Designing a nanobody against a DUF3846 domain-containing protein from Dietzia

The target is a DUF3846 domain-containing protein from Dietzia, and the sequence used here may be a single domain of it.

Target sequence: MGTTGLLVGADGTLAAVTVAQANGSHLASMYSHIGCRTVDVISVSTNAGTLDVWVDDEGAFTAAQNVIMSAVLTALTGHSALTFGNALILTSNDEGETLSLTAEQRHLITEVHKVAQAIPGVQDEIEAATLDAILAGRY

The binder is a 113-residue nanobody, numbered sequentially rather than by an antibody scheme.

Starting sequence: EVQLVESGGGVVQPGGSLRLSCVASRITSRLLVMAWYRQTPGNQRDWLATIHRQGGTKYADSVKGRFTVSRDNAKNTVYLQMNSLRPEDTALYYCRDTLGDYWGQGTLVTVSS

Backbone model:
């Protein structure tokens, strides 16, 4: 039985994913879904509860900007946010333990993701960020 | 791998204060989510407080307003400031790296007259 979340790809995709535990930790599975060796987390409070956005800790140096995830975070927080690489969204309890997204949380993320995709010029920004990553040898 | 060492426990009178420290070593992680728990004999560990690397905090109702968790990321240290201590706060106090599920050995706090 795995912990279920949403993966927001730097290519603009949104996919349901299962994050496994090994030895009481989700880390190995997070590394696999994100494609990294170390993670960082951006936690945001929403009306649907806490969302934890897991990203590559070194992503600003190694990966393309995630334009969609950045737009989603800006919409949710009201502040400019930049993210890089694939972003894995889960939730947590007050103790800080990683939990599956609720149906309400999945709905919120899906809706804000759809809105972000509709922003004029967003596809061009995704393509530009991907090209920059390729030219830097990060792809 | 993370090794956690708690310190700062001791004997204090009711109404007193103590500051616990949790120092992390052998660090292969950024200590993104750290927490404090306590345990009395015959009971499960009780969650007290959580702190995220960015500074966000959560507290159990039983300690809210009396305990404050903080961190010094440059020192890889998390603190628990305990004020207005009561005899029922007597316990073994543990810190935890929640993401990696690593625990310290604990530090004993005794609140007695």
């Amino acid at each position: 039985m795995g912990t279920t979340g949403l993966l927001v790809g730097a290519d603009g995709t949104l996919a349901a994913v299962t994050v496994a535990q090994a030895n009481g930790s989700h880390l190995a599975s997070m590394y696999s879904h994100i494609g990294c060796r170390t993670v960082d987390v951006i936690s945001v409070s929403t009306n649907a509860g806490t969302l934890d956005v897991w990203v590559d800790d070194e992503g600003a140096f190694t990966a393309a900007q995630n334009v969609i995830m950045s737009a989603v975070l800006t919409a949710l927080t009201g502040h400019s946010a930049l993210t890089f690489g694939n972003a894995l969204i889960l939730t947590s309890n007050d103790e800080g333990e990683t939990l599956s997204l609720t149906a309400e949380q999945r709905h919120l993320i899906t809706e804000v993701h759809k809105v972000a995709q509709a922003i004029p010029g967003v596809q061009d920004e995704i393509e530009a960020a991907t090209l920059d990553a390729i030219l830097a040898g990060r792809y | 791998e993370v090794q956690l060492v708690e310190s700062g426990g001791g004997v204090v009178q009711p109404g007193g204060s103590l500051r616990l420290s949790c120092v992390a070593s052998r660090i292969t992680s950024r200590l993104l989510v750290m927490a404090w728990y306590r345990q009395t004999p015959g009971n499960q560990r009780d969650w007290l407080a959580t702190i995220h690397r960015q500074g966000g905090t959560k507290y159990a109702d039983s300690v809210k307003g009396r305990f404050t968790v903080s961190r010094d990321n440059a020192k890889n240290t998390v603190y628990l400031q305990m004020n207005s201590l009561r005899p029922e706060d007597t316990a073994l106090y543990y810190c935890r790296d929640t993401l990696g599920d690593y625990w310290g050995q604990g530090t004993l706090v005794t609140v007695s007259s």

The site on the target centres on strand residues V39 to S43, D52 and W54. Around them lie L27 in a helix, S25 and D57 in loops, and an acidic stretch from D94 to E97. Every structure here is computed, and every binding outcome is inferred from those structures without any measurement. The starting sequence serves as the best design so far until another outperforms it.

Design 1. L to Y at position 32, in CDR1, gives a poorer predicted binder and is not kept. The leucine lies along target V39, D40 and V41. Tyrosine hydrogen bonds to the V39 backbone and reaches target W54, but gives up D40 and V41. This strand may suit a compact aliphatic side chain better than a long aromatic one.

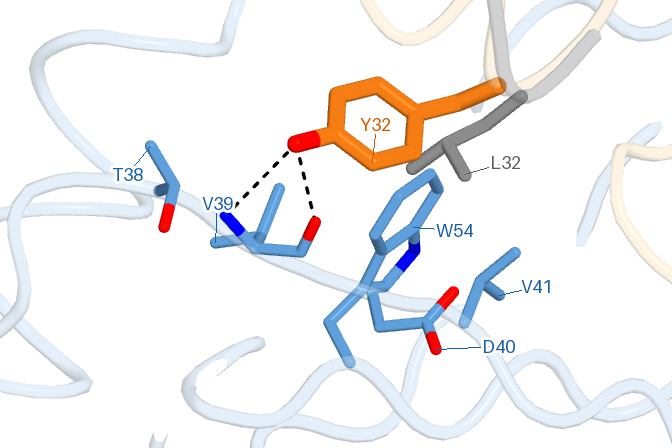
L to Y at position 32 beside target V39, D40, V41 and W54, with the old side chain in gray, the new one in orange and target residues in blue. Here and below, any dashes link polar atoms that lie close in one sampled model; only those that persist from model to model count as bonds in the text.

Design 2. K to L at position 58 in CDR2, with G to Y at position 100 in CDR3, underperforms in silico, and both mutations are dropped. Leucine still touches target D94 but cannot form the salt bridge that lysine makes there. Tyrosine rests against target L27, which glycine only grazes. Losing a charge pair at an acidic loop is a plausible cost, although this design does not separate the two mutations.

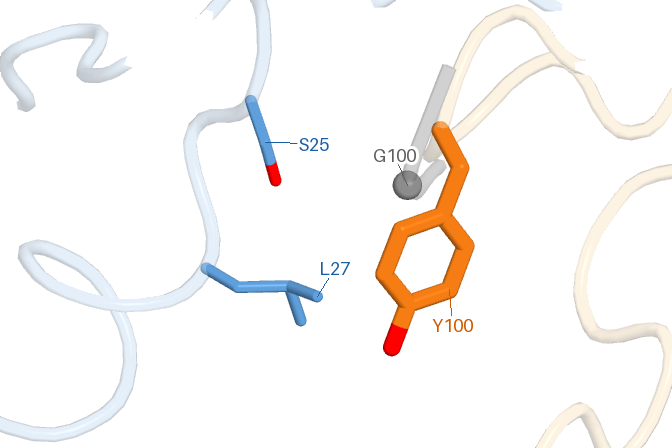
G to Y at position 100, near target S25 and L27.

Design 3. V to I at position 33 in CDR1, with G to Y at position 100, outperforms the starting sequence in silico and becomes the best design so far. Isoleucine keeps valine's contact with target G96 and extends to W54, while tyrosine again meets L27. Elsewhere, binder H52 gains a hydrogen bond to target S43, and binder R53 a salt bridge to D40. Fuller cover of hydrophobic surface may explain the gain, but neither mutation can be credited alone. Since the tyrosine is compatible with an improvement, suspicion for design 2 falls more heavily on the loss of binder K58.

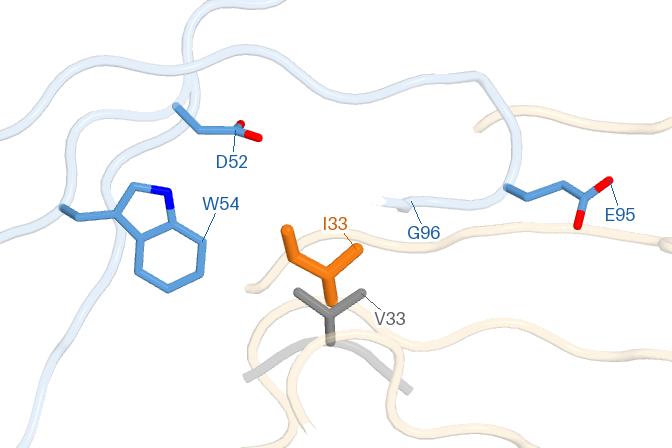
V to I at position 33, among target D52, W54, E95 and G96.

Design 4. T to S at position 50, in CDR2, yields a poorer predicted binder, so threonine stays. Threonine hydrogen bonds to the backbone of target D94 and nestles against E95. Serine bonds to the backbone of both residues but loses the close packing. The threonine methyl group appears to be worth more here than an added hydrogen bond.

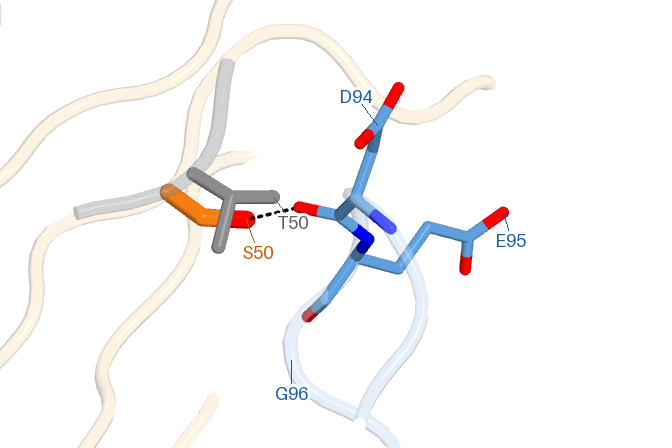
T to S at position 50, next to target D94, E95 and G96.

Design 5. H to T at position 52, in CDR2, makes a better predicted binder and is carried forward. Threonine remains against target S43 without histidine's hydrogen bond to it. Nearby, binder Q54 gains a hydrogen bond to the S43 backbone and binder I33 reaches target V41, although binder L99 loses its backbone bond to S25. The smaller side chain may let its neighbours settle more closely along the target strand.

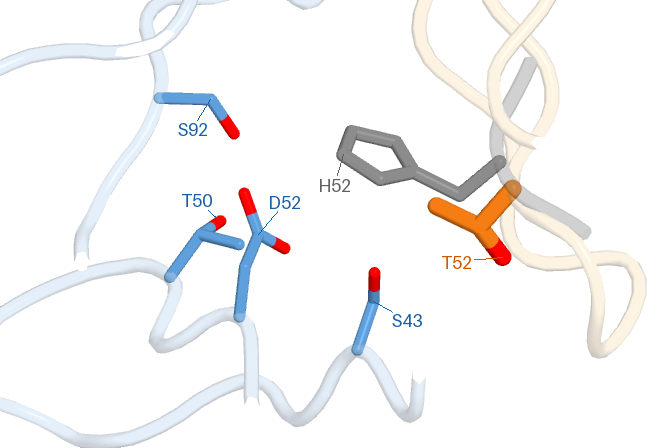
H to T at position 52, with target S43, T50, D52 and S92.

Design 6. With T to V at position 98, in CDR3, the design underperforms in silico and is set aside. Valine touches target G96 and E97, but threonine's hydrogen bond to the G96 backbone disappears. Binder I33 and T52 also lose their contacts with target V41 and S43. Because the two side chains are nearly the same shape, the hydroxyl is the likely reason that threonine suits this polar stretch.

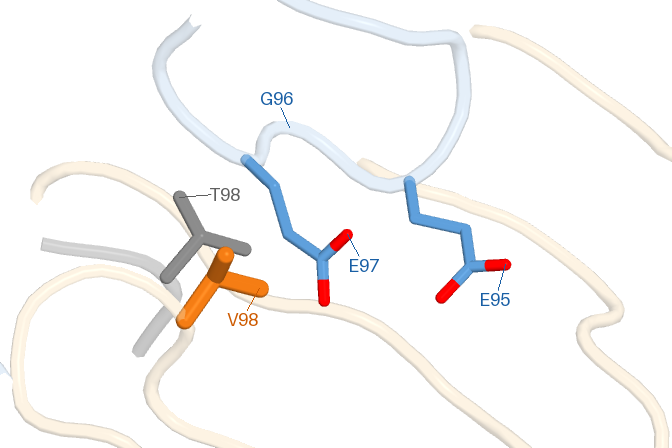
T to V at position 98, alongside target E95, G96 and E97.

Design 7. R to K at position 30, in CDR1, performs about the same in silico, and arginine is retained. Both side chains form salt bridges with target D40 and D57, and lysine also lies closely against D57. These aspartates seem to accept either way of supplying a positive charge.

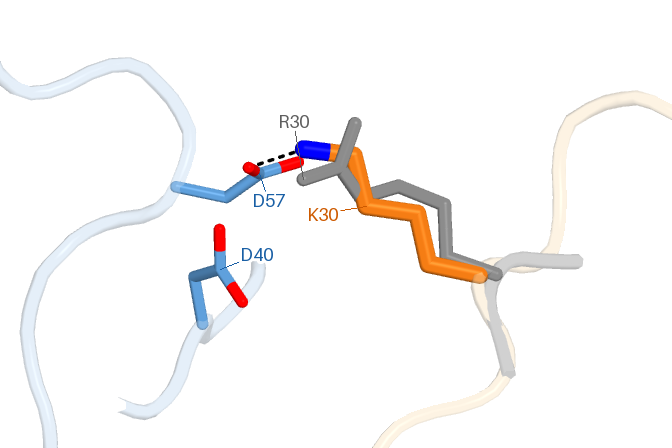
R to K at position 30, with target D40 and D57.

Design 8. I to K at position 33, with Q to H at position 54 in CDR2, is a poorer predicted binder, and neither mutation is kept. Lysine trades hydrophobic contact with target V41 and W54 for a salt bridge to D52, a hydrogen bond to S92 and contact with G96. Histidine bonds to target D40, abandoning glutamine's hydrogen bonds to the V41 and S43 backbone and its contact with I42. The new polar interactions may not repay the cost of burying a charge or releasing the strand, and either mutation could be responsible.

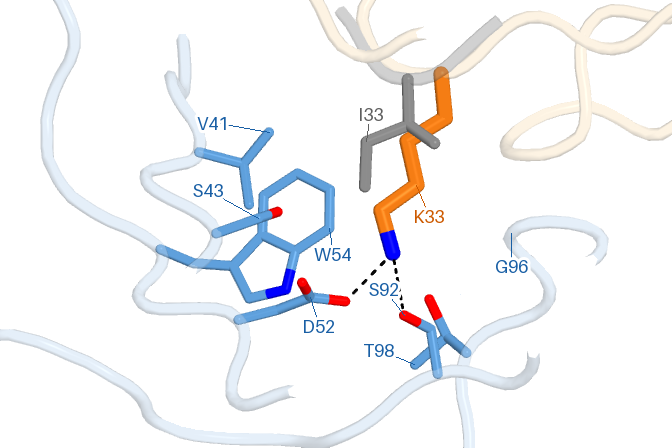
I to K at position 33, surrounded by target V41, D52, W54, S92 and G96.

Design 9. L to P at position 99, in CDR3, outperforms the best design so far in silico and takes its place. Leucine touches target L27, M30 and W54. Proline keeps only W54 among these, while its backbone hydrogen bonds to S25. Binder L32 now reaches target W54 too, and binder T98 moves its hydrogen bond from the G96 backbone to that of E95. Proline restricts backbone motion, so it may hold CDR3 in a favorable shape that makes up for the lost hydrophobic contact.

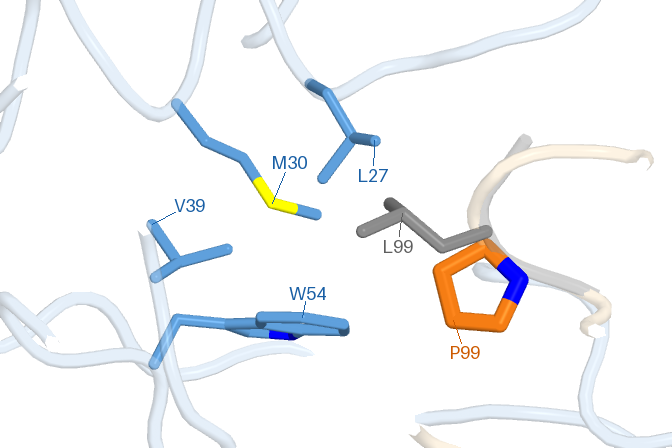
L to P at position 99, near target L27, M30, V39 and W54.

Design 10. L to N at position 32, with I to P at position 33, is a far poorer predicted binder and is discarded. Beforehand, both residues touch target V41, and the leucine also touches W54. Afterwards the nanobody cannot be placed on the target with confidence, so no new contacts can be described. Asparagine removes a hydrophobic side chain and proline may distort the backbone leaving CDR1, but their effects cannot be told apart.

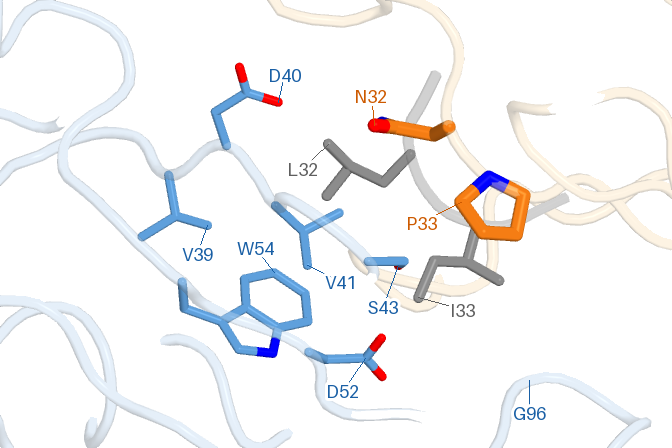
L to N at position 32 and I to P at position 33, with target V39, V41, W54 and G96.

Design 11. L to I at position 32, with T to I at position 52, underperforms in silico and goes no further. Isoleucine at binder position 32 keeps target V41 but loses W54, and at position 52 it makes only glancing contact with V41 and S43. Binder Q54 loses its contact with target I42 and its bond to the S43 backbone. Either the altered branching at 32 or the extra bulk at 52 could disturb the fit along the strand.

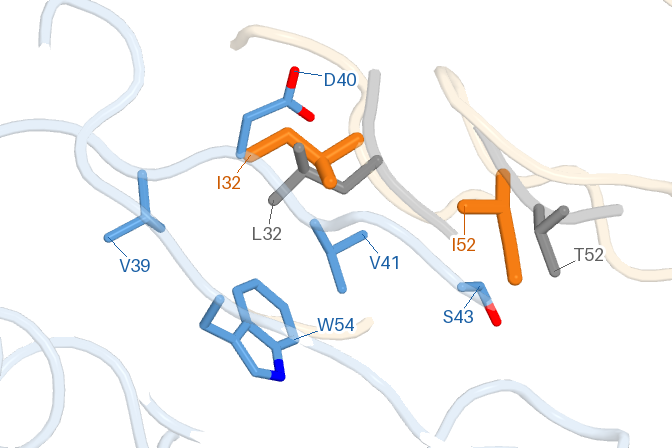
L to I at position 32 and T to I at position 52, near target V41, S43 and W54.

Design 12. T to H at position 50 underperforms by a wide margin in silico, and threonine stays. Histidine keeps the hydrogen bond to the target D94 backbone but lies against D94 instead of E95. Binder T98 also loses its bond to the E95 backbone. Serine and histidine both forfeit threonine's packing against E95, which suggests a space closely matched to threonine's size.

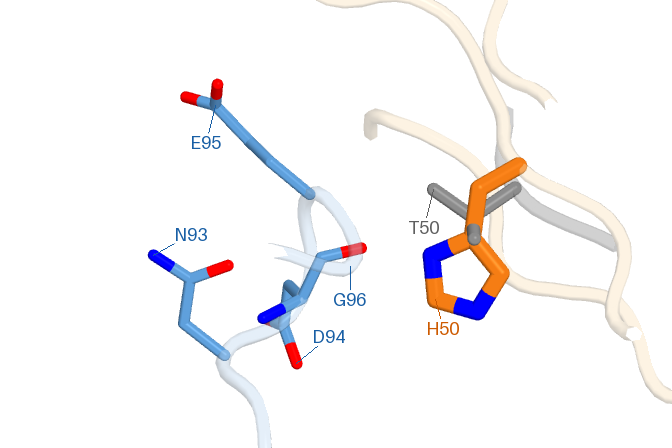
T to H at position 50, beside target N93, D94, E95 and G96.

Design 13. L to Y at position 32, with R to N at position 53 in CDR2, produces a far poorer predicted binder and is not adopted. Tyrosine again bonds to the target V39 backbone, leaving V41 and W54, and binder I33 loses V41 as well. Asparagine reduces the salt bridge with target D40 to a neutral hydrogen bond. The tyrosine is unfavorable alone in design 1, so the lost charge may add to the damage, though the surrounding sequence has also changed since then.

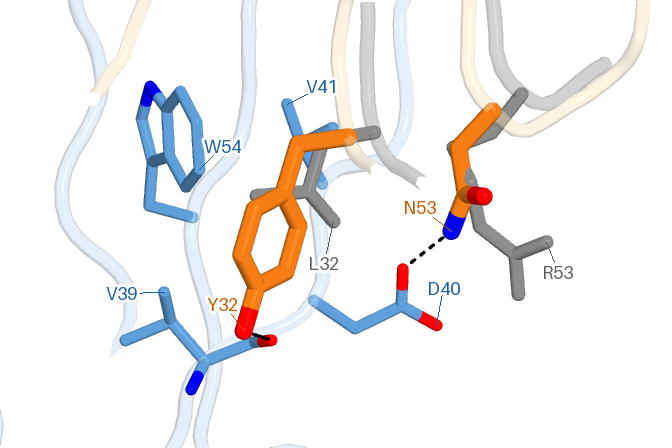
L to Y at position 32 and R to N at position 53, with target V39, D40, V41 and W54.

Design 14. T to D at position 52, with R to Y at position 96 in CDR3, greatly underperforms in silico, and both mutations are dropped. Aspartate stays against target S43, as threonine does. Tyrosine finds no stable partner, whereas arginine forms a salt bridge with target E97. Binder Y37 and T98 also lose interactions with target E95. Together the mutations add a negative charge and remove a positive one, which probably suits this acidic site badly.

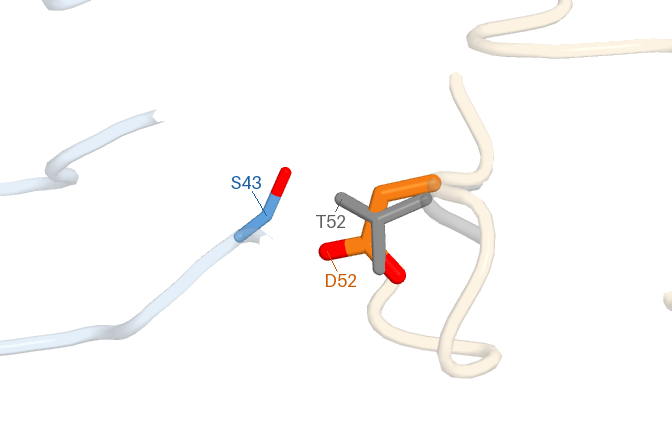
T to D at position 52, next to target S43.

Design 15. P to Y at position 99 results in a far poorer predicted binder, so proline remains. Tyrosine spreads across target L27, M30, V39 and W54, but the backbone bond to S25 is lost. Binder T98 loses its interactions with target E95 and E97, and binder I33 loses V41. Both leucine and tyrosine touch more of the target than proline does and fare worse, suggesting that loop shape matters more here than contact area.

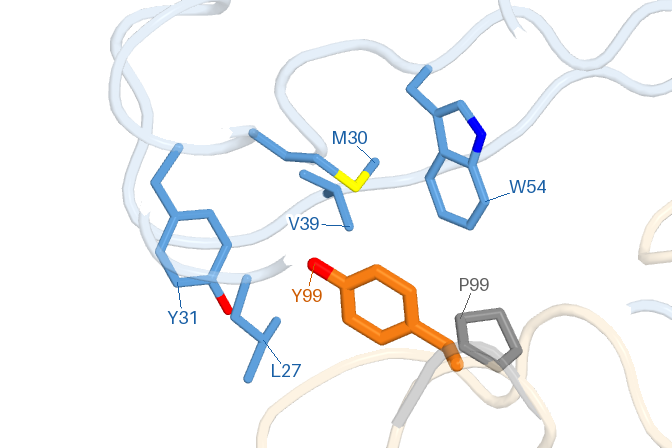
P to Y at position 99, among target L27, M30, Y31, V39 and W54.

Design 16. I to T at position 33 leaves predicted binding essentially unchanged, and isoleucine is kept. Threonine only brushes target V41 and G96, where isoleucine sits firmly against V41, and binder P99 loses its backbone bond to S25. The contacts do not explain why this costs so little, but neither interaction seems essential.

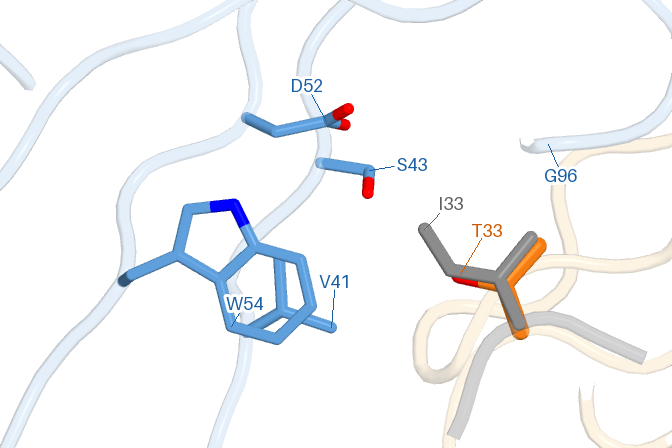
I to T at position 33, with target V41, S43, D52, W54 and G96.

The best design overall is design 9, a far better predicted binder than the starting sequence, with a confidently modelled interface. It carries V to I at position 33, H to T at position 52, L to P at position 99 and G to Y at position 100.

Final sequence: EVQLVESGGGVVQPGGSLRLSCVASRITSRLLIMAWYRQTPGNQRDWLATITRQGGTKYADSVKGRFTVSRDNAKNTVYLQMNSLRPEDTALYYCRDTPYDYWGQGTLVTVSS

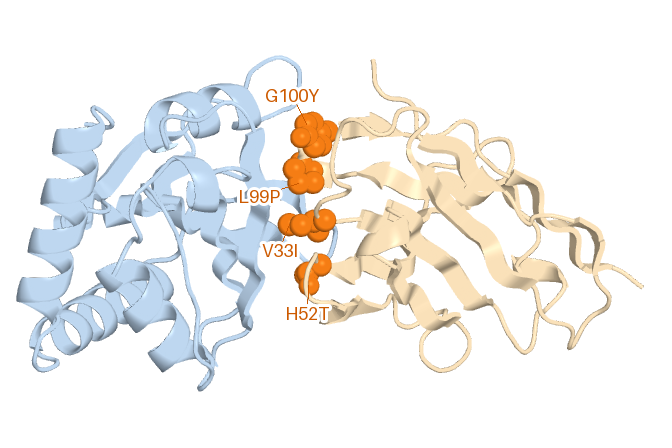
The final complex, with the target in pale blue, the binder in pale orange and the side chains that differ from the start as orange spheres.

The predictions favor a binder that meets this target's acidic residues with positive charge. Binder R30 pairs with target D57, R53 with D40, K58 with D94 and R96 with E97. Lysine serves as well as arginine at position 30. Every design that removes one of the other charges fares worse, though always with a second mutation present.

Along the target's strands, the predictions favor leucine at binder position 32 against V41 and W54, a branched, uncharged residue such as isoleucine or threonine at 33, and threonine at 52 beside S43. Binder Q54 hydrogen bonds to the strand backbone. At the target's D94 to E97 stretch, threonine is preferred at binder positions 50 and 98, apparently for its size at the first and its hydroxyl at the second. Framework residues Y37 and W47 also contact this stretch but remain untested. In CDR3, proline is favored at 99, next to a tyrosine at 100 that covers target L27.

The predictions argue against tyrosine at binder positions 32 and 99, serine or histidine at 50, and valine at 98. On the weaker evidence of paired mutations, they also argue against lysine or proline at 33, asparagine at 32 and aspartate at 52. Throughout, a side chain that lets its neighbours keep their fit tends to do better in silico than one that simply adds contacts of its own.